Engineer: The target is a GNAT family acetyltransferase from Cyanophyceae: MQVTLASLEDLDEVSRLFDQYRVFYNQSSDLDAATKFLQERFQNQDSTVLIARDCDRVVGFTQLYPSFSSVSMKRVWILNDLFVDALYRKQGIAKLLMNAAEQSDLF

The starting nanobody is: QVQLVESGGGLVQAGGSLRLSCAVSGRIPDNYASGWFRQAPGKEREFVATIMWVFDFTLYADSVKGRFTISRDTAKNMVFLQMNSLKIEDTALYYCAVAGGPSPIRSMLLGEYLYWGQGTQVTVSS

Structure prediction before any mutation:
């Protein structure tokens, strides 16, 4: 199981899981809206998404949004979303995603 | 409304162990995170450990890594802190806390917790 940076090639798989994430937060399922939202984030480069993959299946993701620290005068990334497929929970995937985010200095 | 009650504090010799418990009343949404903080006299409150309710993810302060273990029992709405190899500098009032809101993971990472307990005193003697 590996963590990689998501791109537009991953859009359909990440959108499926992002829709489930929204349902987990008590929103109605709307795959088309989820796909459009993520497509815009990728095209505008105004988020960073890391994905955990089990073979060909995306089983978890974390999404970071860009911000700034005025005191440090630096770009920072706010880890805003974390979700693991219900069938893959308690297998260390959330920790794997968080470690990958930390190692890339996205925290 | 969520209420938190800590227990298990006390006096212990350096090198000893204690197990803190936090009873959480009320409903905790699956996406929330729970944590432990501590405050020594004359110091600011500091992060100790946190755990997410549903996801398999924990964080520890560097000062307690390898010595403390956070855990939860979601069926009983309980959060625990197992403290081993206690040091004099671990003396503090220990607080249980819950992070929630629109992004509990963001709140957890920023130290922004919605609900706090009254605390349980841990005193480590030489």
């Amino acid at each position: 199981m590996q963590v990689t940076l998501a791109s537009l090639e991953d859009l359909d798989e990440v959108s499926r899981l992002f829709d489930q994430y929204r349902v987990f937060y008590n929103q109605s399922s709307d795959l088309d809206a989820a796909t459009k939202f993520l497509q815009e984030r990728f095209q505008n480069q105004d988020s960073t998404v890391l994905i955990a993959r089990d073979c060909d299946r995306v089983v978890g993701f974390t999404q970071l949004y860009p911000s700034f620290s005025s005191v440090s005068m630096k770009r920072v990334w706010i880890l805003n979303d974390l979700f693991v497929d219900a069938l893959y929970r308690k297998q260390g995937i959330a920790k794997l995603l968080m470690n990958a985010a930390e190692q890339s200095d996205l925290f | 409304q969520v209420q938190l009650v800590e227990s298990g504090g006390g006096l212990v010799q350096a090198g000893g162990s204690l197990r803190l418990s936090c009873a959480v009343s009320g409903r905790i949404p699956d996406n929330y995170a729970s944590g432990w903080f501590r405050q020594a006299p004359g110091k600011e409150r500091e992060f100790v450990a946190t755990i997410m309710w549903v996801f398999d993810f924990t964080l520890y302060a560097d000062s307690v890594k390898g010595r403390f273990t956070i855990s939860r029992d979601t069926a009983k709405n309980m959060v625990f802190l197992q403290m081993n190899s206690l040091k004099i500098e671990d003396t503090a009032l220990y607080y249980c806390a819950v992070a929630g809101g629109p992004s509990p993971i963001r709140s957890m990472l920023l130290g922004e917790y919605l609900y706090w307990g009254q605390g349980t005193q841990v005193t480590v003697s030489s």

Analyst: All structures and binding changes here are computed predictions, not measurements.

Engineer: The first trial is M52->V, in the binder's CDR2. How does it fare?

Analyst: It is computed to be unfavorable. Methionine only grazes target L82, yet with valine the binder cannot be placed reliably. So light a contact does not explain the loss. The starting design remains the parent sequence, the best so far, on which the next trial builds.

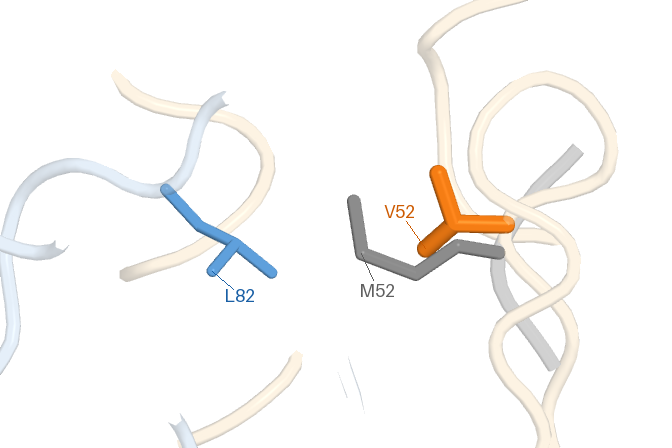
M52->V near target L82, with the old side chain gray, the new one orange and target residues blue. Each close-up shows one of several predicted models, with close polar atoms joined by dashes; the description keeps to bonds found in a majority of the models.

Engineer: What about D30->E, F55->G, F57->L and S103->V together?

Analyst: That variant is a poorer predicted binder and is dropped. In the parent sequence, D30 meets target F24, F55 nestles against target F24, F83, V84 and R89, F57 rests on target M98, and S103 hydrogen-bonds to the target's N80 backbone. The variant's position is uncertain. Removing the F55 ring plausibly empties a largely hydrophobic site, but no mutation is isolated.

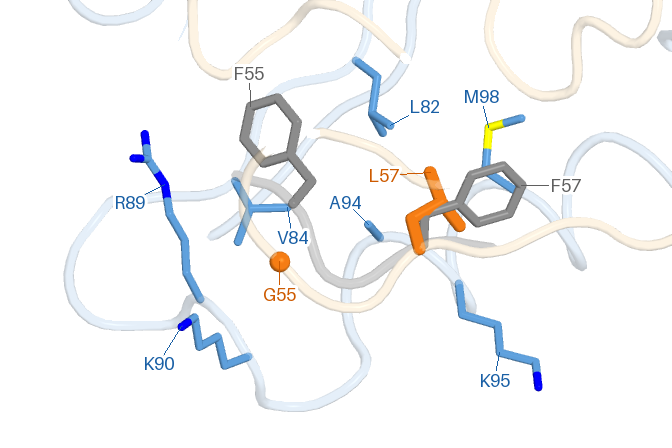
F55->G and F57->L overlaid on the parent's pose, near target V84, R89 and M98.

Engineer: And N31->D, D56->A, P104->Y and I105->A?

Analyst: The calculation disfavors them, so the parent sequence stays. Binder N31 originally lies against target F24 and Y25, D56 against target K90 and G92, P104 against target Y25, and I105 against target L79, D81 and L82. No dependable complex emerges afterward. Charge beside aromatic rings, a lost hydrogen bond to G92, a reshaped CDR3 or reduced hydrophobic contact could each contribute.

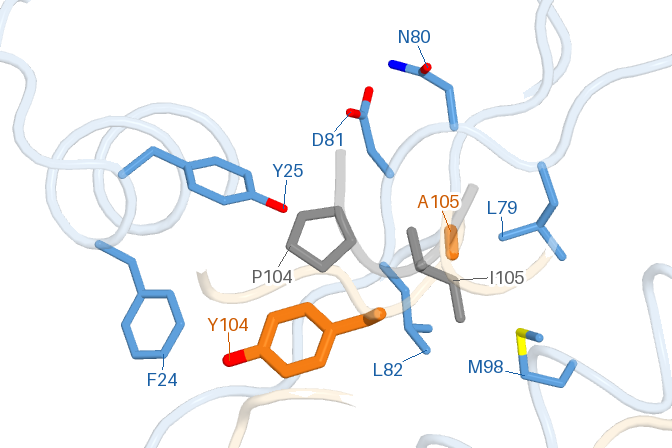
I105->A and P104->Y with target Y25, L79, D81 and L82.

Engineer: How about N31->Y, V54->T, F55->S and P104->A?

Analyst: This set is predicted to be damaging and is discarded. It alters the binder's contacts with target F24 and Y25, along with V54's contact with target R89, and leaves the binding mode unresolved. Both sets that remove binder F55 lose ground, which suggests its ring matters without proving it.

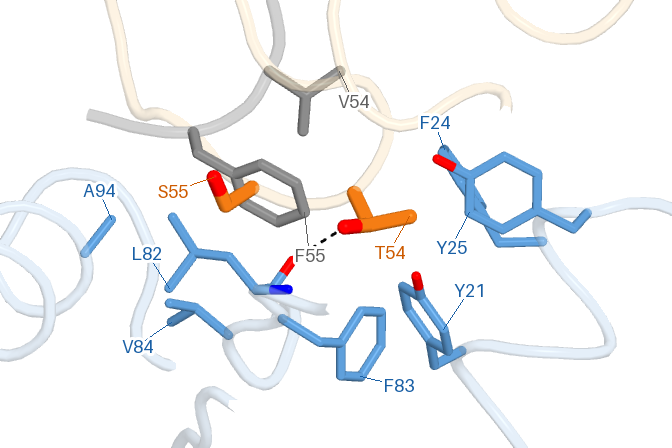
F55->S and V54->T with target F24, F83 and V84.

Engineer: What does W53->V do alone?

Analyst: It is predicted to be advantageous and joins the parent sequence. This CDR2 tryptophan has no consistent target contact, while valine brushes target K90. Binder D30 leaves target F24, and binder D56 loses its hydrogen bond to target G92, but framework R72 also stops sitting close to the like-charged K90. The smaller residue may let the binder settle with less repulsion.

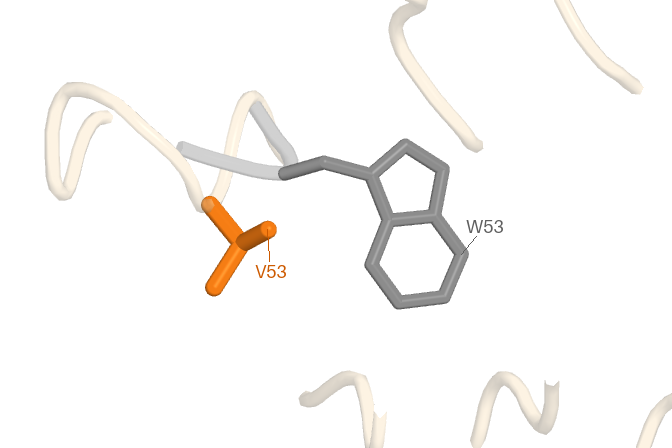
W53->V, with no target residue close enough to draw.

Engineer: In CDR3, what happens with L109->V?

Analyst: It is computed to be strongly unfavorable, so leucine stays. Leucine reaches target L79 and M98, whereas the valine variant has no reliable placement. The shorter side chain probably cannot span that hydrophobic surface.

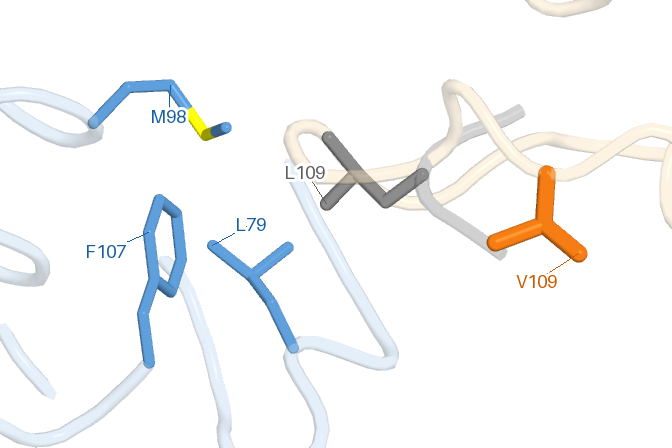
L109->V overlaid on the parent's pose, near target L79, M98 and F107.

Engineer: And F57->R, in CDR2?

Analyst: That gives a far poorer predicted binder and is rejected. Phenylalanine lies along target A94, K95 and M98, and with arginine the arrangement becomes uncertain. A likely reason is that it replaces a nonpolar ring with positive charge next to the target's lysine.

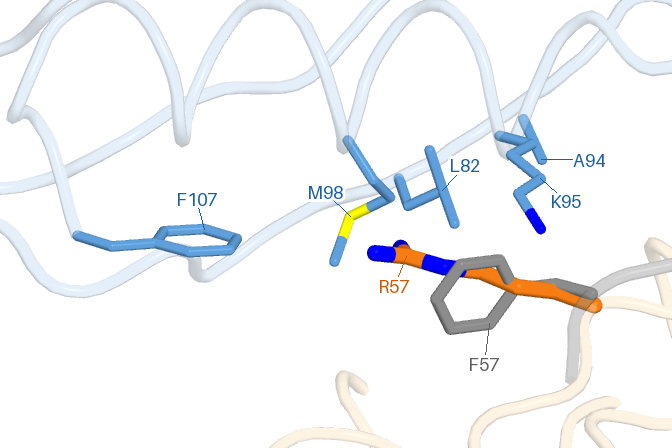
F57->R overlaid on the parent's pose, near target A94, K95 and M98.

Engineer: How does R106->H compare?

Analyst: It is disfavored by the calculation, and arginine is retained. This CDR3 arginine leans on target I78 and N80 and hydrogen-bonds to N80, while histidine only skims target L79 and N80. Binder S103 also loses its bond to the N80 backbone. New contacts elsewhere, including binder F57 with target L82, do not compensate. Arginine's reach seems suited to this strand.

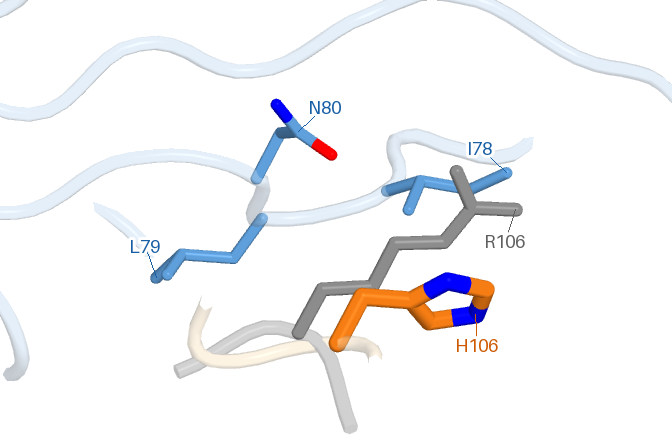
R106->H with target I78, L79 and N80.

Engineer: What about D56->E?

Analyst: It is predicted to be tolerated, with essentially no change, so the parent sequence keeps aspartate. Either acidic CDR2 side chain sits against target K90, and the extra length appears to add nothing.

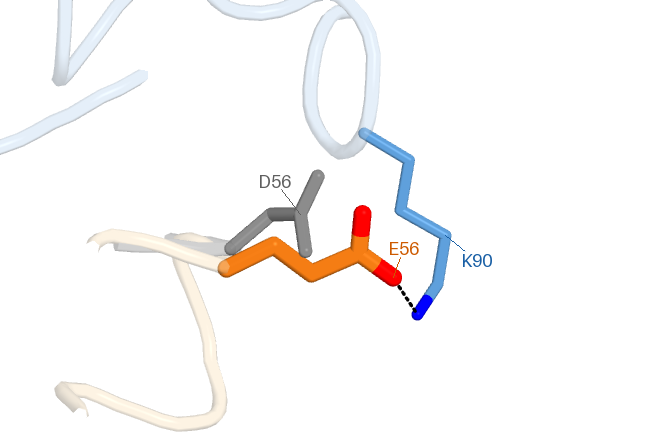
D56->E beside target K90.

Engineer: Back at binder position 109, what does L109->Y give?

Analyst: It is predicted to be severely damaging and is set aside. Leucine's fit against target L79 and M98 gives way to an uncertain complex. Since both smaller valine and bulkier tyrosine fare badly, the site appears selective for shape.

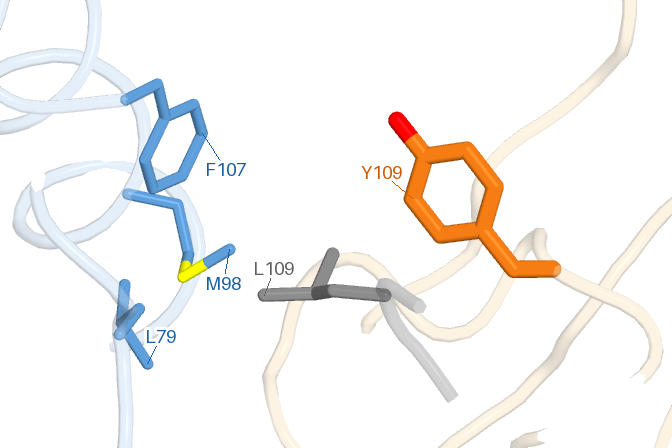
L109->Y overlaid on the parent's pose, near target L79, M98 and F107.

Engineer: And I105->L, in the same loop?

Analyst: The calculation strongly favors it, and it enters the parent sequence. Isoleucine contacts target L79, D81, L82 and M98. Leucine keeps just L79 and L82, and binder L109 also leaves M98. However, binder N31 gains hydrogen bonds with target F24 and Y25, and the backbone of binder V53 gains one with target K90. Moving the side chain's branch point outward may let the other loops seat better.

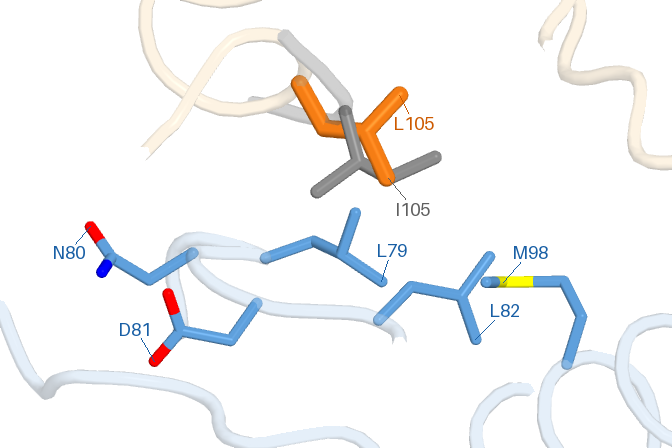
I105->L with target L79, D81, L82 and M98.

Engineer: What does N31->K do in CDR1?

Analyst: It is computed to be favorable and is carried forward. Like asparagine, lysine rests on target F24 and Y25, hydrogen-bonds to the F24 backbone, and bonds to Y25 through its own backbone. Elsewhere, binder L110 gains contact with target I78, while binder S103 loses a hydrogen bond to target N80. The unchanged local contacts leave the gain unexplained.

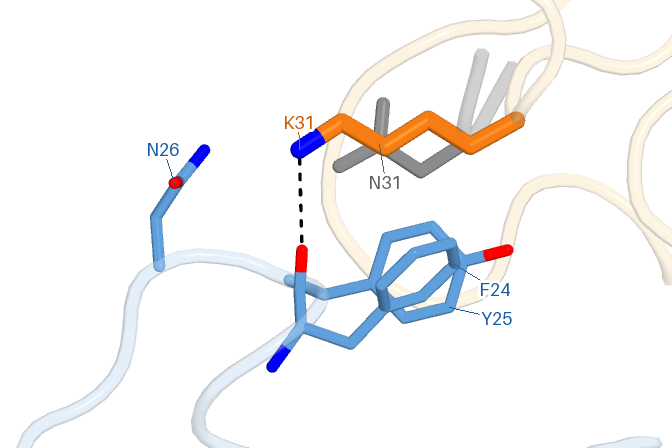
N31->K with target F24, Y25 and N26.

Engineer: And next door, Y32->D?

Analyst: The predicted effect is neutral, and tyrosine stays. Neither residue engages the target consistently, which probably explains why such different chemistry matters so little.

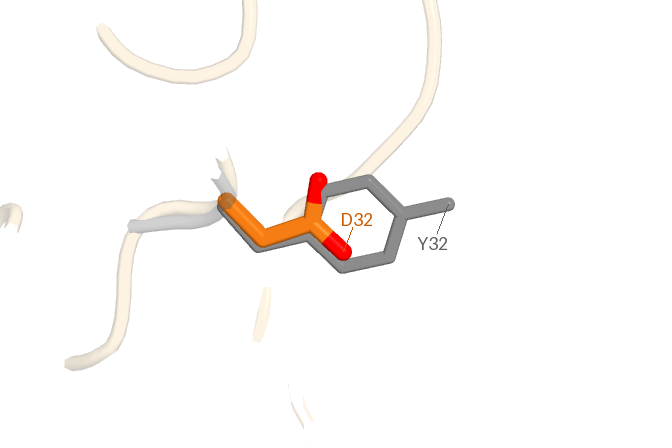
Y32->D, with no target residue near enough to show.

Engineer: What comes of a trial combining M52->L, P102->L, S103->G and Y113->N?

Analyst: It yields a better predicted binder, and all four mutations enter the parent sequence. In CDR3, P102 only grazes target Y25, whereas leucine lies against Y21, R22 and Y25 on the target helix. S103's light contacts with target Y21, N80 and D81 give way to a hydrogen bond from the glycine backbone to Y21. Binder position 52 brushes target Y25 either way, and 113 has no steady contact. A more flexible loop may bring leucine onto the helix, but the credit belongs to the set.

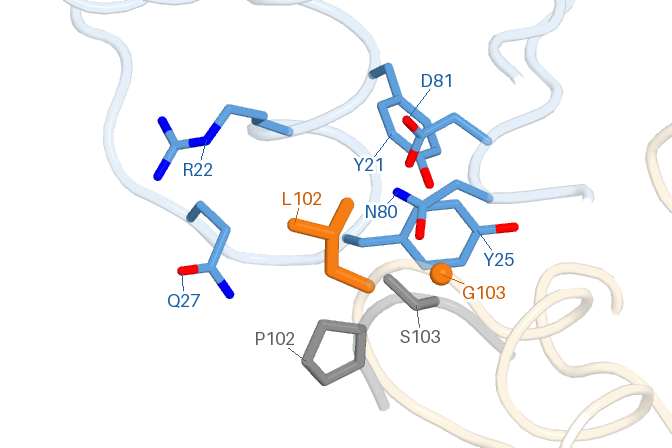
P102->L and S103->G with target Y21, R22, Y25 and N80.

Engineer: What if K31->N, L52->M, V53->W and L102->P restore those starting residues?

Analyst: Together they are computed to be highly unfavorable, so the parent sequence stands. Binder positions 31, 52 and 53 keep their contacts, but proline at 102 gives up target Y21 and R22 and scarcely reaches Y25. Binder L110 also loses target I78. This fits a role for L102, although the trial also undoes the individually favored K31 and V53.

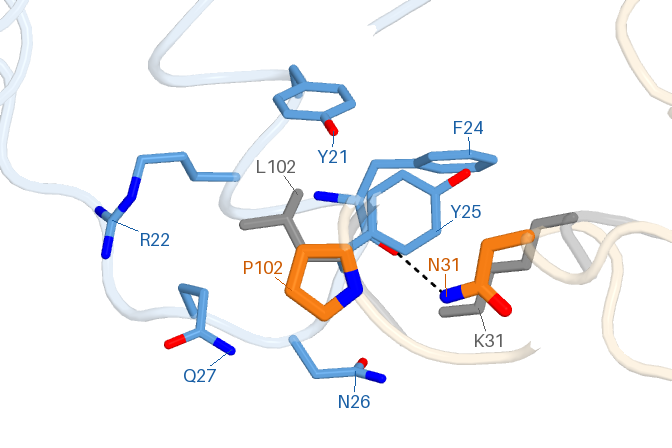
K31->N and L102->P with target Y21, R22, F24 and Y25.

Engineer: How does V54->I fare in CDR2?

Analyst: Predicted binding is about the same, and valine is kept. Valine contacts target F24 and R89, while isoleucine retains only R89. The added bulk brings no apparent benefit.

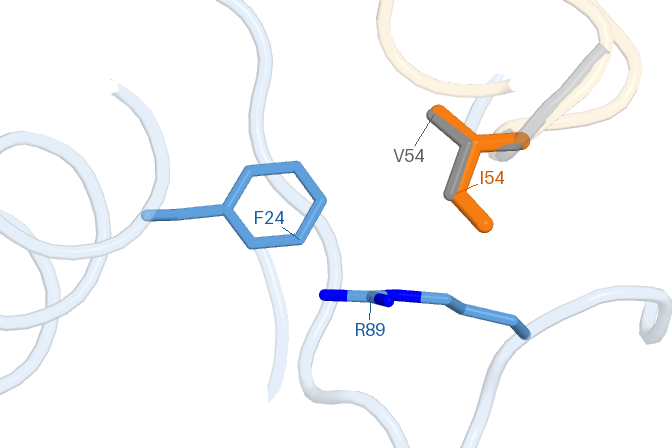
V54->I with target F24 and R89.

Engineer: And D56->Q?

Analyst: It is predicted to be tolerated, without a gain, and is not adopted. Aspartate now only skims target K90. Glutamine makes fuller contact, but binder V53 loses its backbone hydrogen bond to that lysine. Those changes may offset each other, and negative charge seems unnecessary here.

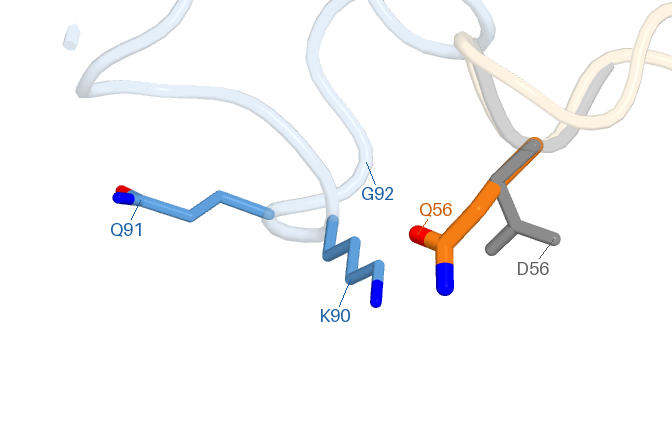
D56->Q with target K90, Q91 and G92.

Engineer: Which design comes out best overall?

Analyst: The one carrying N31->K, M52->L, W53->V, P102->L, S103->G, I105->L and Y113->N. It is a far better predicted binder than the start, with a confidently modelled interface.

Its sequence is: QVQLVESGGGLVQAGGSLRLSCAVSGRIPDKYASGWFRQAPGKEREFVATILVVFDFTLYADSVKGRFTISRDTAKNMVFLQMNSLKIEDTALYYCAVAGGLGPLRSMLLGENLYWGQGTQVTVSS

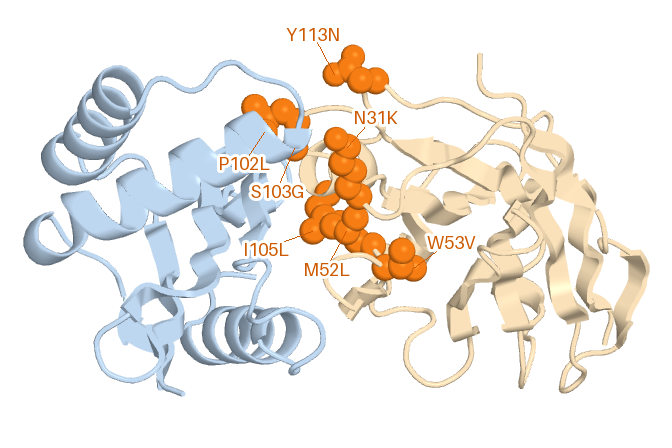
The final complex, with the target pale blue, the binder pale orange and side chains that differ from the start as orange spheres.

Engineer: What does this target want from a binder?

Analyst: The predictions favor closely fitted hydrophobic side chains supported by hydrogen bonds. In CDR2, that means aromatic F55 against target F24, L82, F83, V84 and R89, and F57 against target L82, A94 and M98, though the evidence for F55 comes from combined mutations. Valine is preferred to tryptophan at binder position 53.

In CDR3, they favor leucine at 105 against target L79 and L82, and a long hydrogen-bonding arginine at 106 against target I78 and N80. The target helix bearing Y21, F24 and Y25 is covered by binder K31, L102, G103 and P104, with L102 and G103 favored only as part of a set. Binder L59 and L110 add contacts with target F107 and I78, respectively, and framework K65 forms a salt bridge with target E102, though none of these is varied.

The predictions argue against arginine at binder position 57, histidine at 106, valine at 52, and valine or tyrosine replacing leucine at 109. Positions 32, 54 and 56 accept the single mutations tried, with no predicted gain.